# Side-chain changes in a minibinder against an ImpA family protein

The target is a type VI secretion system ImpA family N-terminal domain-containing protein from Enterobacterales.

Target sequence: MYLINFLHIKEELDKRFHPARPDINWQYVHELCISLFNQNGVDLQTASWFVICRQNQAGLDGLNEGLYLIHKILTQHWQTLWPIQTHTRINILSSLSQQLILGIRGTTFVYSDLPILYQIEELLKNINHHFKTLEIKHLVQFDYLENLIIAQARQLENADTLDNNFNSPELSPTINKEDKNPD

Starting binder sequence: MRKLTPEEIEEAKRALKELLEDSGEEEIKELMERNPSSKEMFKQVAKQDPELRKIFEKLYPGEDIDD

The two are predicted to dock like this:
């Protein structure tokens, strides 16, 4: 039932704002989102909740999956999307971007995250370009999210230069490589 | 659509009232037209809730709720 499942997702996610910080059942949210998609197709509010859910379940892999869905909606489904009013859609996307920014700021990334950070960077670039095509002017936080991802990738690139000089034994001409060449 | 249980009616009431507050009547009407089972649920709830009945009658003038 669409209305009841929609309410249950919202109530579970409202735990984010509860002072006691109760545990959120992300698997339950995930299953409800999929159920709504299967029943009625993809609407923007449920898609937004799906992205938040996937970022919390799977980090960058979940974020990449979720942003791919957002990009697909923008490019293929925007004209028929529920909610129908542009200001309502902007509010949903603004709230989504704020939640995703919090998730990025709360995460420490490592050099092995660079390939997926580049994928996310490209998705956000395309999403933000498409917003301009749609003449959507109020999504400053999505621009900030793109810049935050870019900054994380650049920070990792610079740190890797130092790490490769000190902490990369396969690239080092030190004892480890000479020991691995048996007679 | 099958008859809703009392628990389902209470949850549907909450869901409709929150959607009205967050999205407004025009978005509710569009959602109901895209999801006929949700419109039937709204109709069942409107039989029992005077506030939601008034809104249903505004959105669907001439439809008989009590048939």
């Amino acid at each position: 039932m669409y209305l009841i499942n929609f309410l249950h997702i919202k109530e579970e996610l409202d735990k984010r704002f509860h002072p006691a910080r109760p545990d959120i059942n992300w698997q339950y949210v995930h299953e409800l989102c999929i159920s709504l998609f299967n029943q009625n197709g993809v609407d923007l509010q449920t898609a937004s909740w799906f992205v938040i859910c996937r970022q919390n379940q799977a980090g960058l892999d979940g974020l990449n999956e979720g942003l791919y869905l957002i990009h697909k909606i923008l490019t293929q489904h925007w004209q028929t999307l529920w909610p129908i009013q542009t200001h309502t859609r902007i509010n949903i996307l603004s709230s989504l971007s704020q939640q995703l920014i919090l998730g990025i700021r709360g995460t420490t990334f490592v050099y092995s995250d660079l390939p997926i950070l580049y994928q996310i960077e490209e998705l956000l670039k395309n999403i933000n370009h498409h917003f301009k095509t749609l003449e959507i002017k109020h999504l400053v936080q999505f621009d900030y999210l793109e810049n935050l991802i870019i900054a994380q990738a650049r920070q990792l690139e610079n740190a890797d230069t130092l790490d490769n000089n000190f902490n990369s034994p396969e690239l080092s001409p030190t004892i480890n490589k000479e020991d691995k060449n048996p007679d | 659509m099958r008859k809703l249980t009392p628990e389902e009616i209470e949850e549907a009431k909450r869901a409709l009232k929150e959607l009205l507050e967050d999205s407004g009547e025009e978005e509710i009407k569009e959602l109901m037209e895209r999801n006929p089972s949700s419109k039937e649920m709204f109709k069942q709830v409107a039989k029992q809730d005077p506030e939601l009945r008034k809104i249903f009658e505004k959105l669907y003038p001439g439809e008989d709720i009590d048939d």

All structures and outcomes below are computed predictions, not measurements, and real binding may differ.

## 1. M41H

Binder M41, in helix 3, packs against target M1, L3 and I4. Relative to the reference (the best design so far, here the starting binder), M41H makes the predicted interaction neither stronger nor weaker. Histidine keeps only the contact with target M1, so full coverage of this hydrophobic patch appears unnecessary. The reference stands.

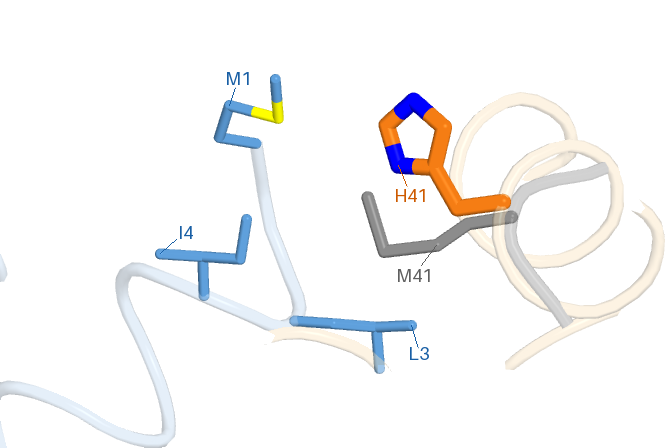
M41H beside target M1, L3 and I4, with the old side chain in gray, the new one in orange and target residues in blue. Only one of the repeated predictions is pictured each time, with dashes for its possible hydrogen bonds; a bond that most other predictions lack is treated as absent in the text.

## 2. L31F and R34M

Both positions lie in binder helix 2. L31 packs against target Y2 and W82, while R34 lies against W82 and hydrogen-bonds to the backbone of target T80. With L31F and R34M, the complex is expected to form far less readily. The candidate has no reliable bound pose and is dropped. Phenylalanine may crowd the aromatic residues, and methionine cannot replace arginine's hydrogen bond, but the two effects cannot be separated.

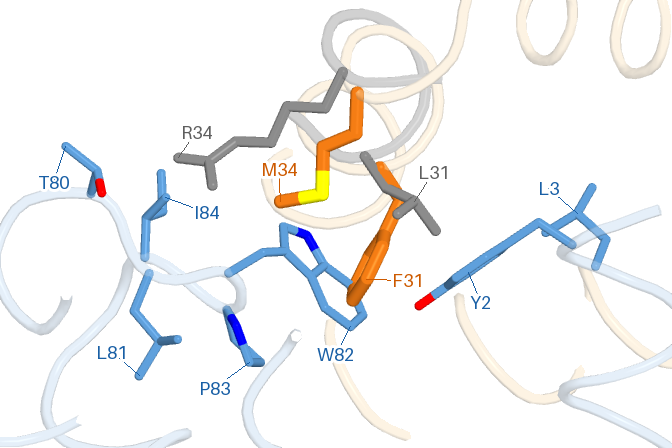
L31F and R34M, superimposed on the reference pose, near target Y2, T80 and W82.

## 3. M41V

This change shortens the binder methionine that touches target M1, L3 and I4. M41V yields a binder predicted to be about equivalent to the reference, which is retained. Valine contacts only target L3. Histidine and valine thus preserve different parts of the patch, suggesting that partial packing suffices.

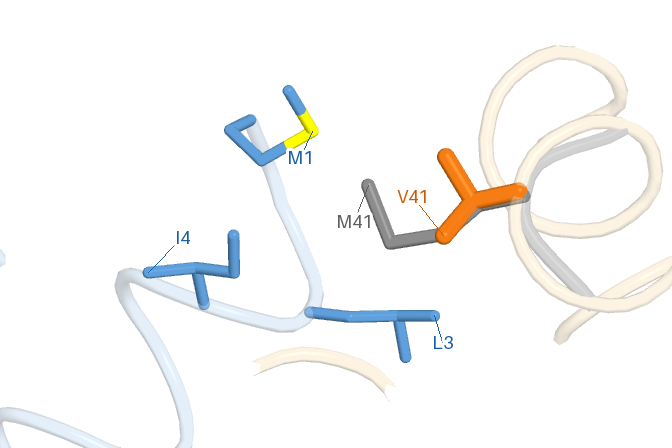
M41V with target M1, L3 and I4.

## 4. L31A

Binder L31, which rests against target Y2 and W82, is changed on its own. In predicted binding, L31A versus the reference gives a large advantage to the reference. No dependable pose emerges, and the change is discarded. Alanine's methyl group is probably too short to reach both aromatic rings, which points to this hydrophobic packing as an anchor of the interface.

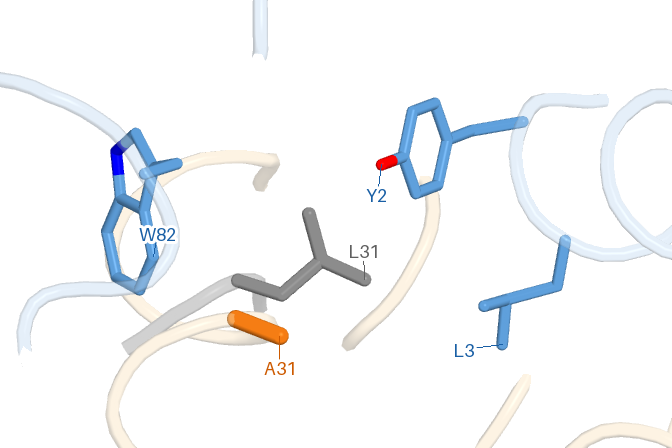
L31A with target Y2, L3 and W82.

## 5. I28V and S37E

Neither binder I28, in helix 2, nor S37, in helix 3, makes a persistent target contact. Together, I28V and S37E make the predicted interaction stronger, and this candidate becomes the reference.

V28 remains out of steady contact, whereas E37 hydrogen-bonds to the backbone of target M1. Binder L19 loses its packing on target F6, and binder N35 its hydrogen bond to target N40. Glutamate's longer reach may help secure the target's N terminus, but an indirect contribution from V28 is also possible.

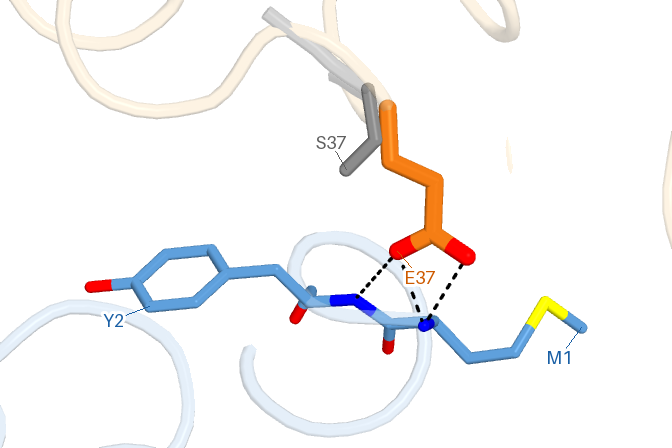
S37E with target M1 and Y2.

## 6. L31M

Methionine replaces the binder leucine that packs on target Y2 and W82. With L31M, the complex is predicted to form about as readily, so the reference is kept.

M31 retains both aromatic partners and also reaches target F6, and binder R34 gains a backbone hydrogen bond with target N40. However, binder M32 and S38 leave target L3, and the E37 hydrogen bond disappears. A flexible hydrophobic chain of roughly leucine's size seems to fill the space that alanine cannot.

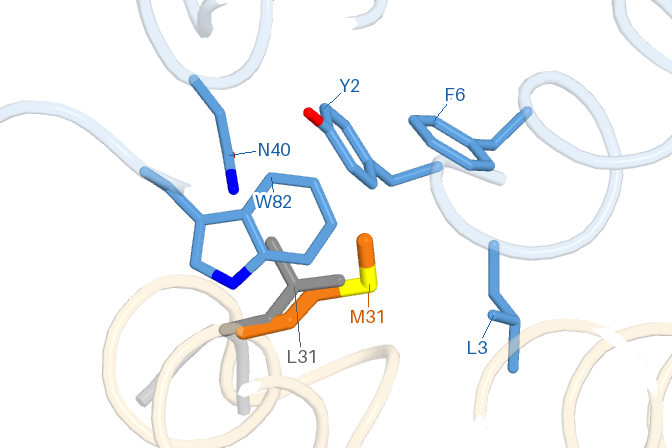
L31M with target Y2, F6 and W82.

## 7. S38P

Binder S38, in helix 3, lies against target L3. S38P gives a poorer predicted binder than the reference and is not carried forward.

Proline touches target Y2 as well as L3, but binder L19 and E27 lose packing on target W82, and binder N35 on target Y2. Its rigid ring and missing amide hydrogen may distort the helix and shift the binder, outweighing the local gain.

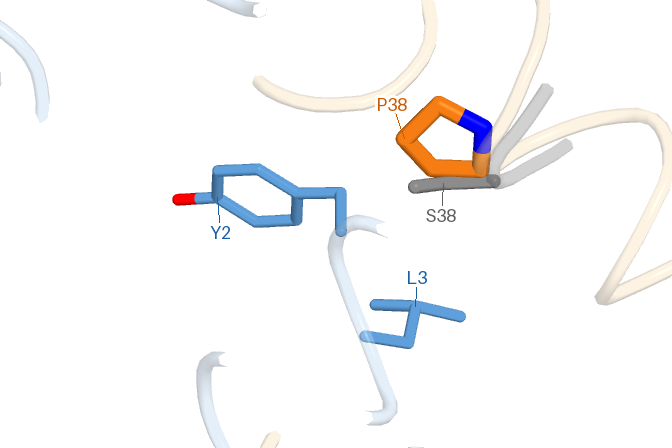
S38P with target Y2 and L3.

## 8. S23F

Binder S23, in helix 1, only grazes target W82. For S23F versus the reference, the predicted binding advantage goes to the candidate, which becomes the new reference.

F23 packs against target F6, Q45, W82, P83 and T88, and binder L19 moves from target W82 back to F6. The large ring probably fills a partly hydrophobic recess that serine leaves open, burying nonpolar surface on both proteins.

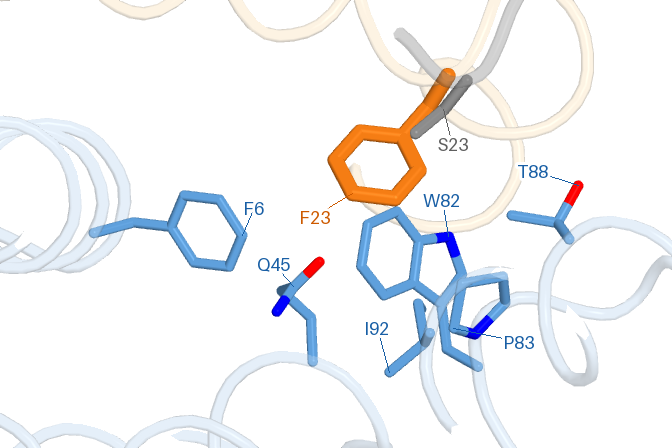
S23F with target F6, Q45, W82, P83 and T88.

## 9. M41N

In the current reference, binder M41 still covers target M1, L3 and I4. M41N makes the predicted interaction much weaker and is rejected.

Asparagine merely brushes target M1. Binder L19 replaces L16 against target L3, binder E26 loses its hydrogen bond to target Q85, and binder N35 regains one to target N40. Histidine and valine, tested on an earlier reference, each keep some packing here. A short polar amide may offer too little to this hydrophobic patch while being costly to strip of water.

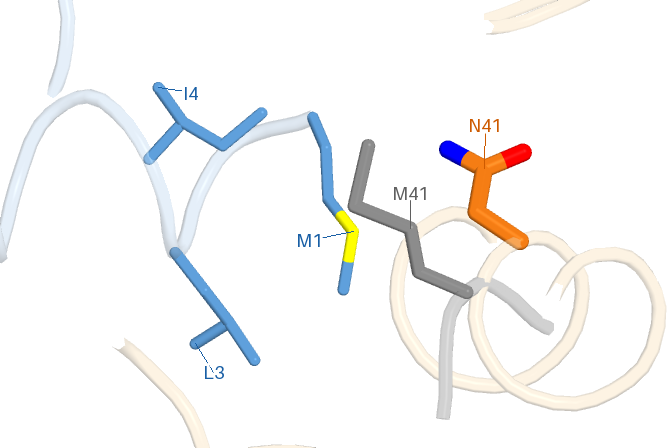
M41N with target M1, L3 and I4.

## 10. M1L and K54A

The binder's own M1, at its N terminus, and K54, in helix 4, have no lasting target contacts. With M1L and K54A, the complex is expected to form about as readily, and neither change is adopted. Both new residues also stay clear of the target, which probably explains the result. Added packing of binder E26 on target I84 brings no evident benefit.

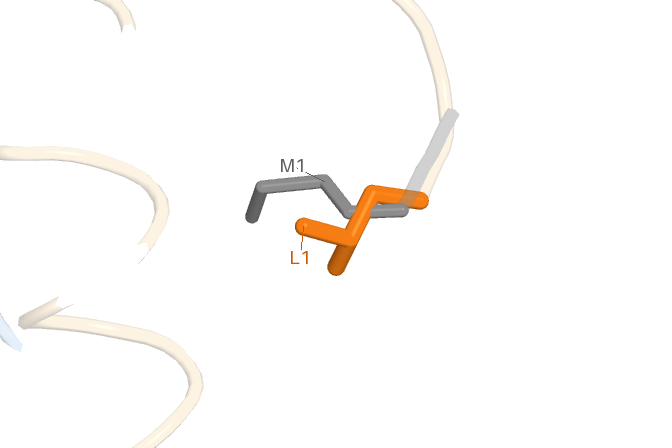
Binder M1L, with no target residue close enough to be drawn.

## 11. I9L

Binder I9 belongs to helix 1 but has no steady contact with the target. I9L produces a binder predicted to be comparable to the reference, which stays in place. L9 is likewise uninvolved, although binder N35 recovers its hydrogen bond to target N40. Exchanging similar hydrophobic residues outside the contact surface apparently matters little.

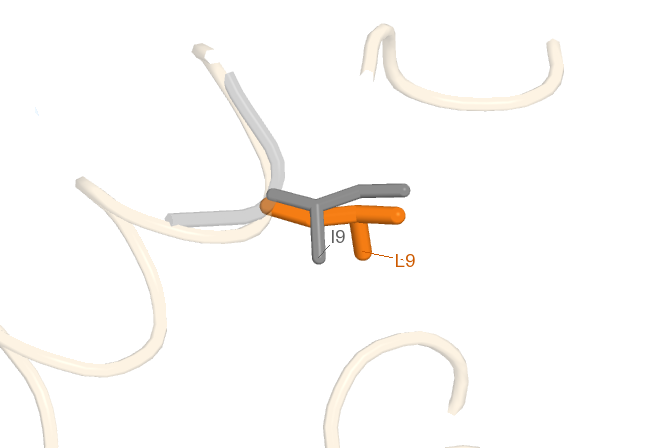
I9L, with no target residue near enough to be shown.

## 12. L19Q

Binder L19, in helix 1, packs against target F6. In predicted binding, L19Q versus the reference is roughly a tie, and leucine is retained.

Q19 packs on target L3 and F6, plausibly through the nonpolar part of its side chain. Binder D22 gains a salt bridge to target K10 and binder N35 a hydrogen bond to target N40, while binder E8 leaves target I4. Binder E18 also moves away from the like-charged target E11. Position 19 evidently accepts some polarity.

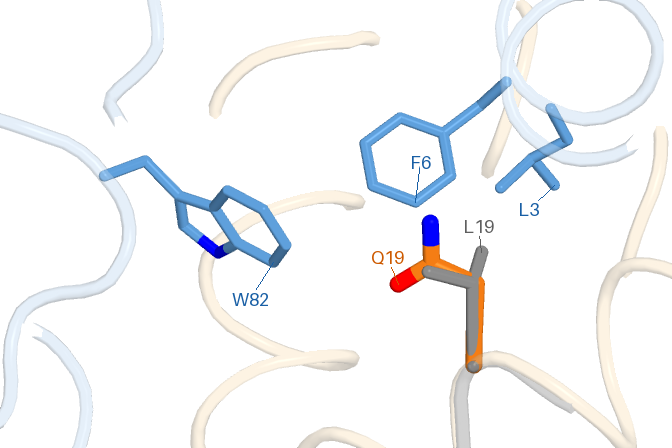
L19Q with target L3, F6 and W82.

## 13. F23L and R34F

Binder F23 contacts target F6, Q45, W82, P83 and T88, and binder R34 packs on W82 and hydrogen-bonds to the target T80 backbone. F23L with R34F makes the predicted interaction far weaker, so the reference stands.

L23 reaches only target W82. F34 packs on target Y2, N40, D43 and W82 but cannot bond to T80. Binder E30 loses W82, although binder L4 and E37 gain contacts at the target's N terminus. An underfilled recess and the missing arginine are both plausible causes, and neither is tested alone on this reference.

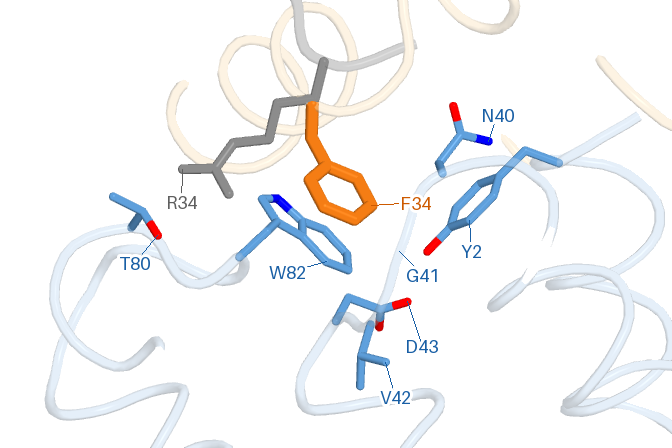
R34F with target Y2, N40, D43, T80 and W82.

## 14. R2K and F23Y

Binder R2, in the N-terminal loop, makes marginal contact with target M1, and binder F23 occupies the recess beside target F6 and W82. With R2K and F23Y, the complex is predicted to form about as readily, and the reference is unchanged.

K2 has no stable contact. Y23 keeps the packing on target F6, W82, P83 and T88 and hydrogen-bonds to target Q45. The conserved aromatic ring probably preserves the fit.

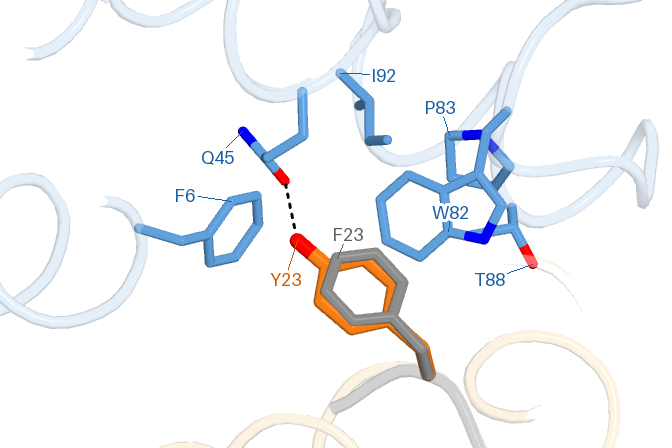
F23Y with target F6, Q45, W82, P83 and T88.

## 15. L59N

Binder L59, in helix 4, makes no consistent target contact. L59N gives a predicted binder on a par with the reference and is not adopted. N59 also lies outside the interface. The hydrogen bond from binder E37 to target M1 is lost without a clear penalty, suggesting that it is dispensable in this setting.

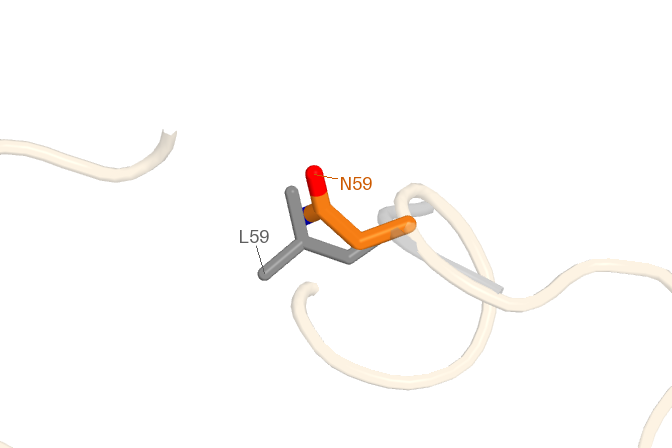
L59N, with no target residue close enough to appear.

## 16. E18A

Binder E18, in helix 1, forms a salt bridge with target K10 but sits near the negatively charged target E11. E18A versus the reference is close to a tie in predicted binding, so glutamate remains.

A18 packs against target K10, binder D22 takes over the salt bridge, and binder M32 loses contact with target L3. The substitute ion pair and the relief of repulsion may offset what is lost.

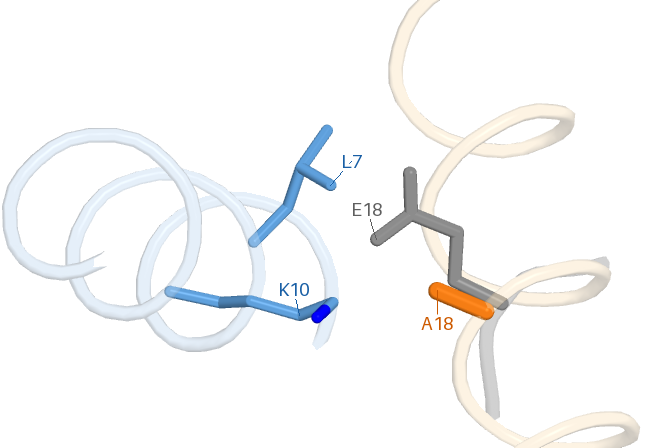
E18A with target L7 and K10.

## 17. F23Y

Binder F23, which packs on target F6, Q45, W82, P83 and T88, now changes without R2K. F23Y makes the predicted interaction neither stronger nor weaker, and the reference is retained.

Y23 again preserves the ring packing and hydrogen-bonds to target Q45. Binder L4 gains packing on target M1, binder E26 on target I84, and binder R34 a backbone hydrogen bond with target N40. The hydroxyl's new bond may only repay the cost of removing it from water.

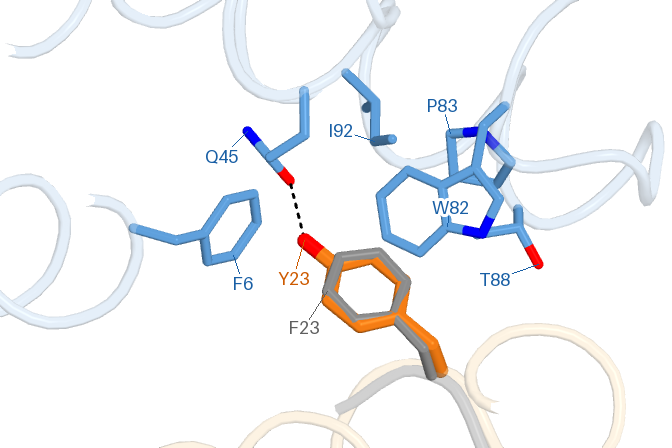
F23Y alone, with target F6, Q45, W82, P83 and T88.

## The resulting design and what the target favors

Candidate 8 is the best design overall, carrying S23F, I28V and S37E. It is predicted to bind far better than the starting binder, and its interface is modelled with confidence.

Final binder sequence: MRKLTPEEIEEAKRALKELLEDFGEEEVKELMERNPESKEMFKQVAKQDPELRKIFEKLYPGEDIDD

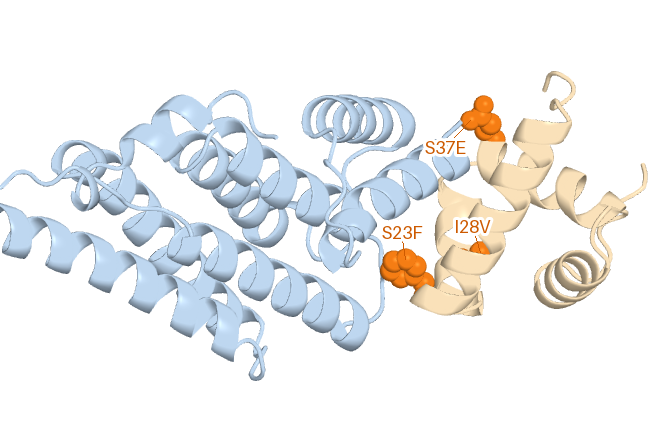
The final complex, with the target in pale blue, the binder in pale orange and the side chains changed by S23F, I28V and S37E as orange spheres.

The predictions favor a binder that covers both the target's N-terminal Y2, L3 and F6 and its loop around W82. Binder position 23 does best with an aromatic ring, phenylalanine or tyrosine, between target F6, W82, P83 and T88. Position 31 needs a sizeable hydrophobic chain, leucine or methionine, against target Y2 and W82. Position 41 needs some packing on the target's M1, L3 and I4 patch, which methionine, valine or histidine can supply.

Polar contacts surround this core. Binder E27 hydrogen-bonds to target W82 and the backbone of I84 and Q85, although its importance is untested. Binder R34 is prudently kept, since both candidates lacking it fare much worse, albeit alongside other changes. V28 and E37 are supported only as a pair. Positions 18 and 19 tolerate the replacements tried, and changes at binder positions 1, 9, 54 and 59 offer no predicted gain.

The predictions argue against alanine at binder position 31, asparagine at 41, proline at 38, and the pairs L31F with R34M and F23L with R34F. Extra peripheral contacts count for little unless the packing at the center is preserved.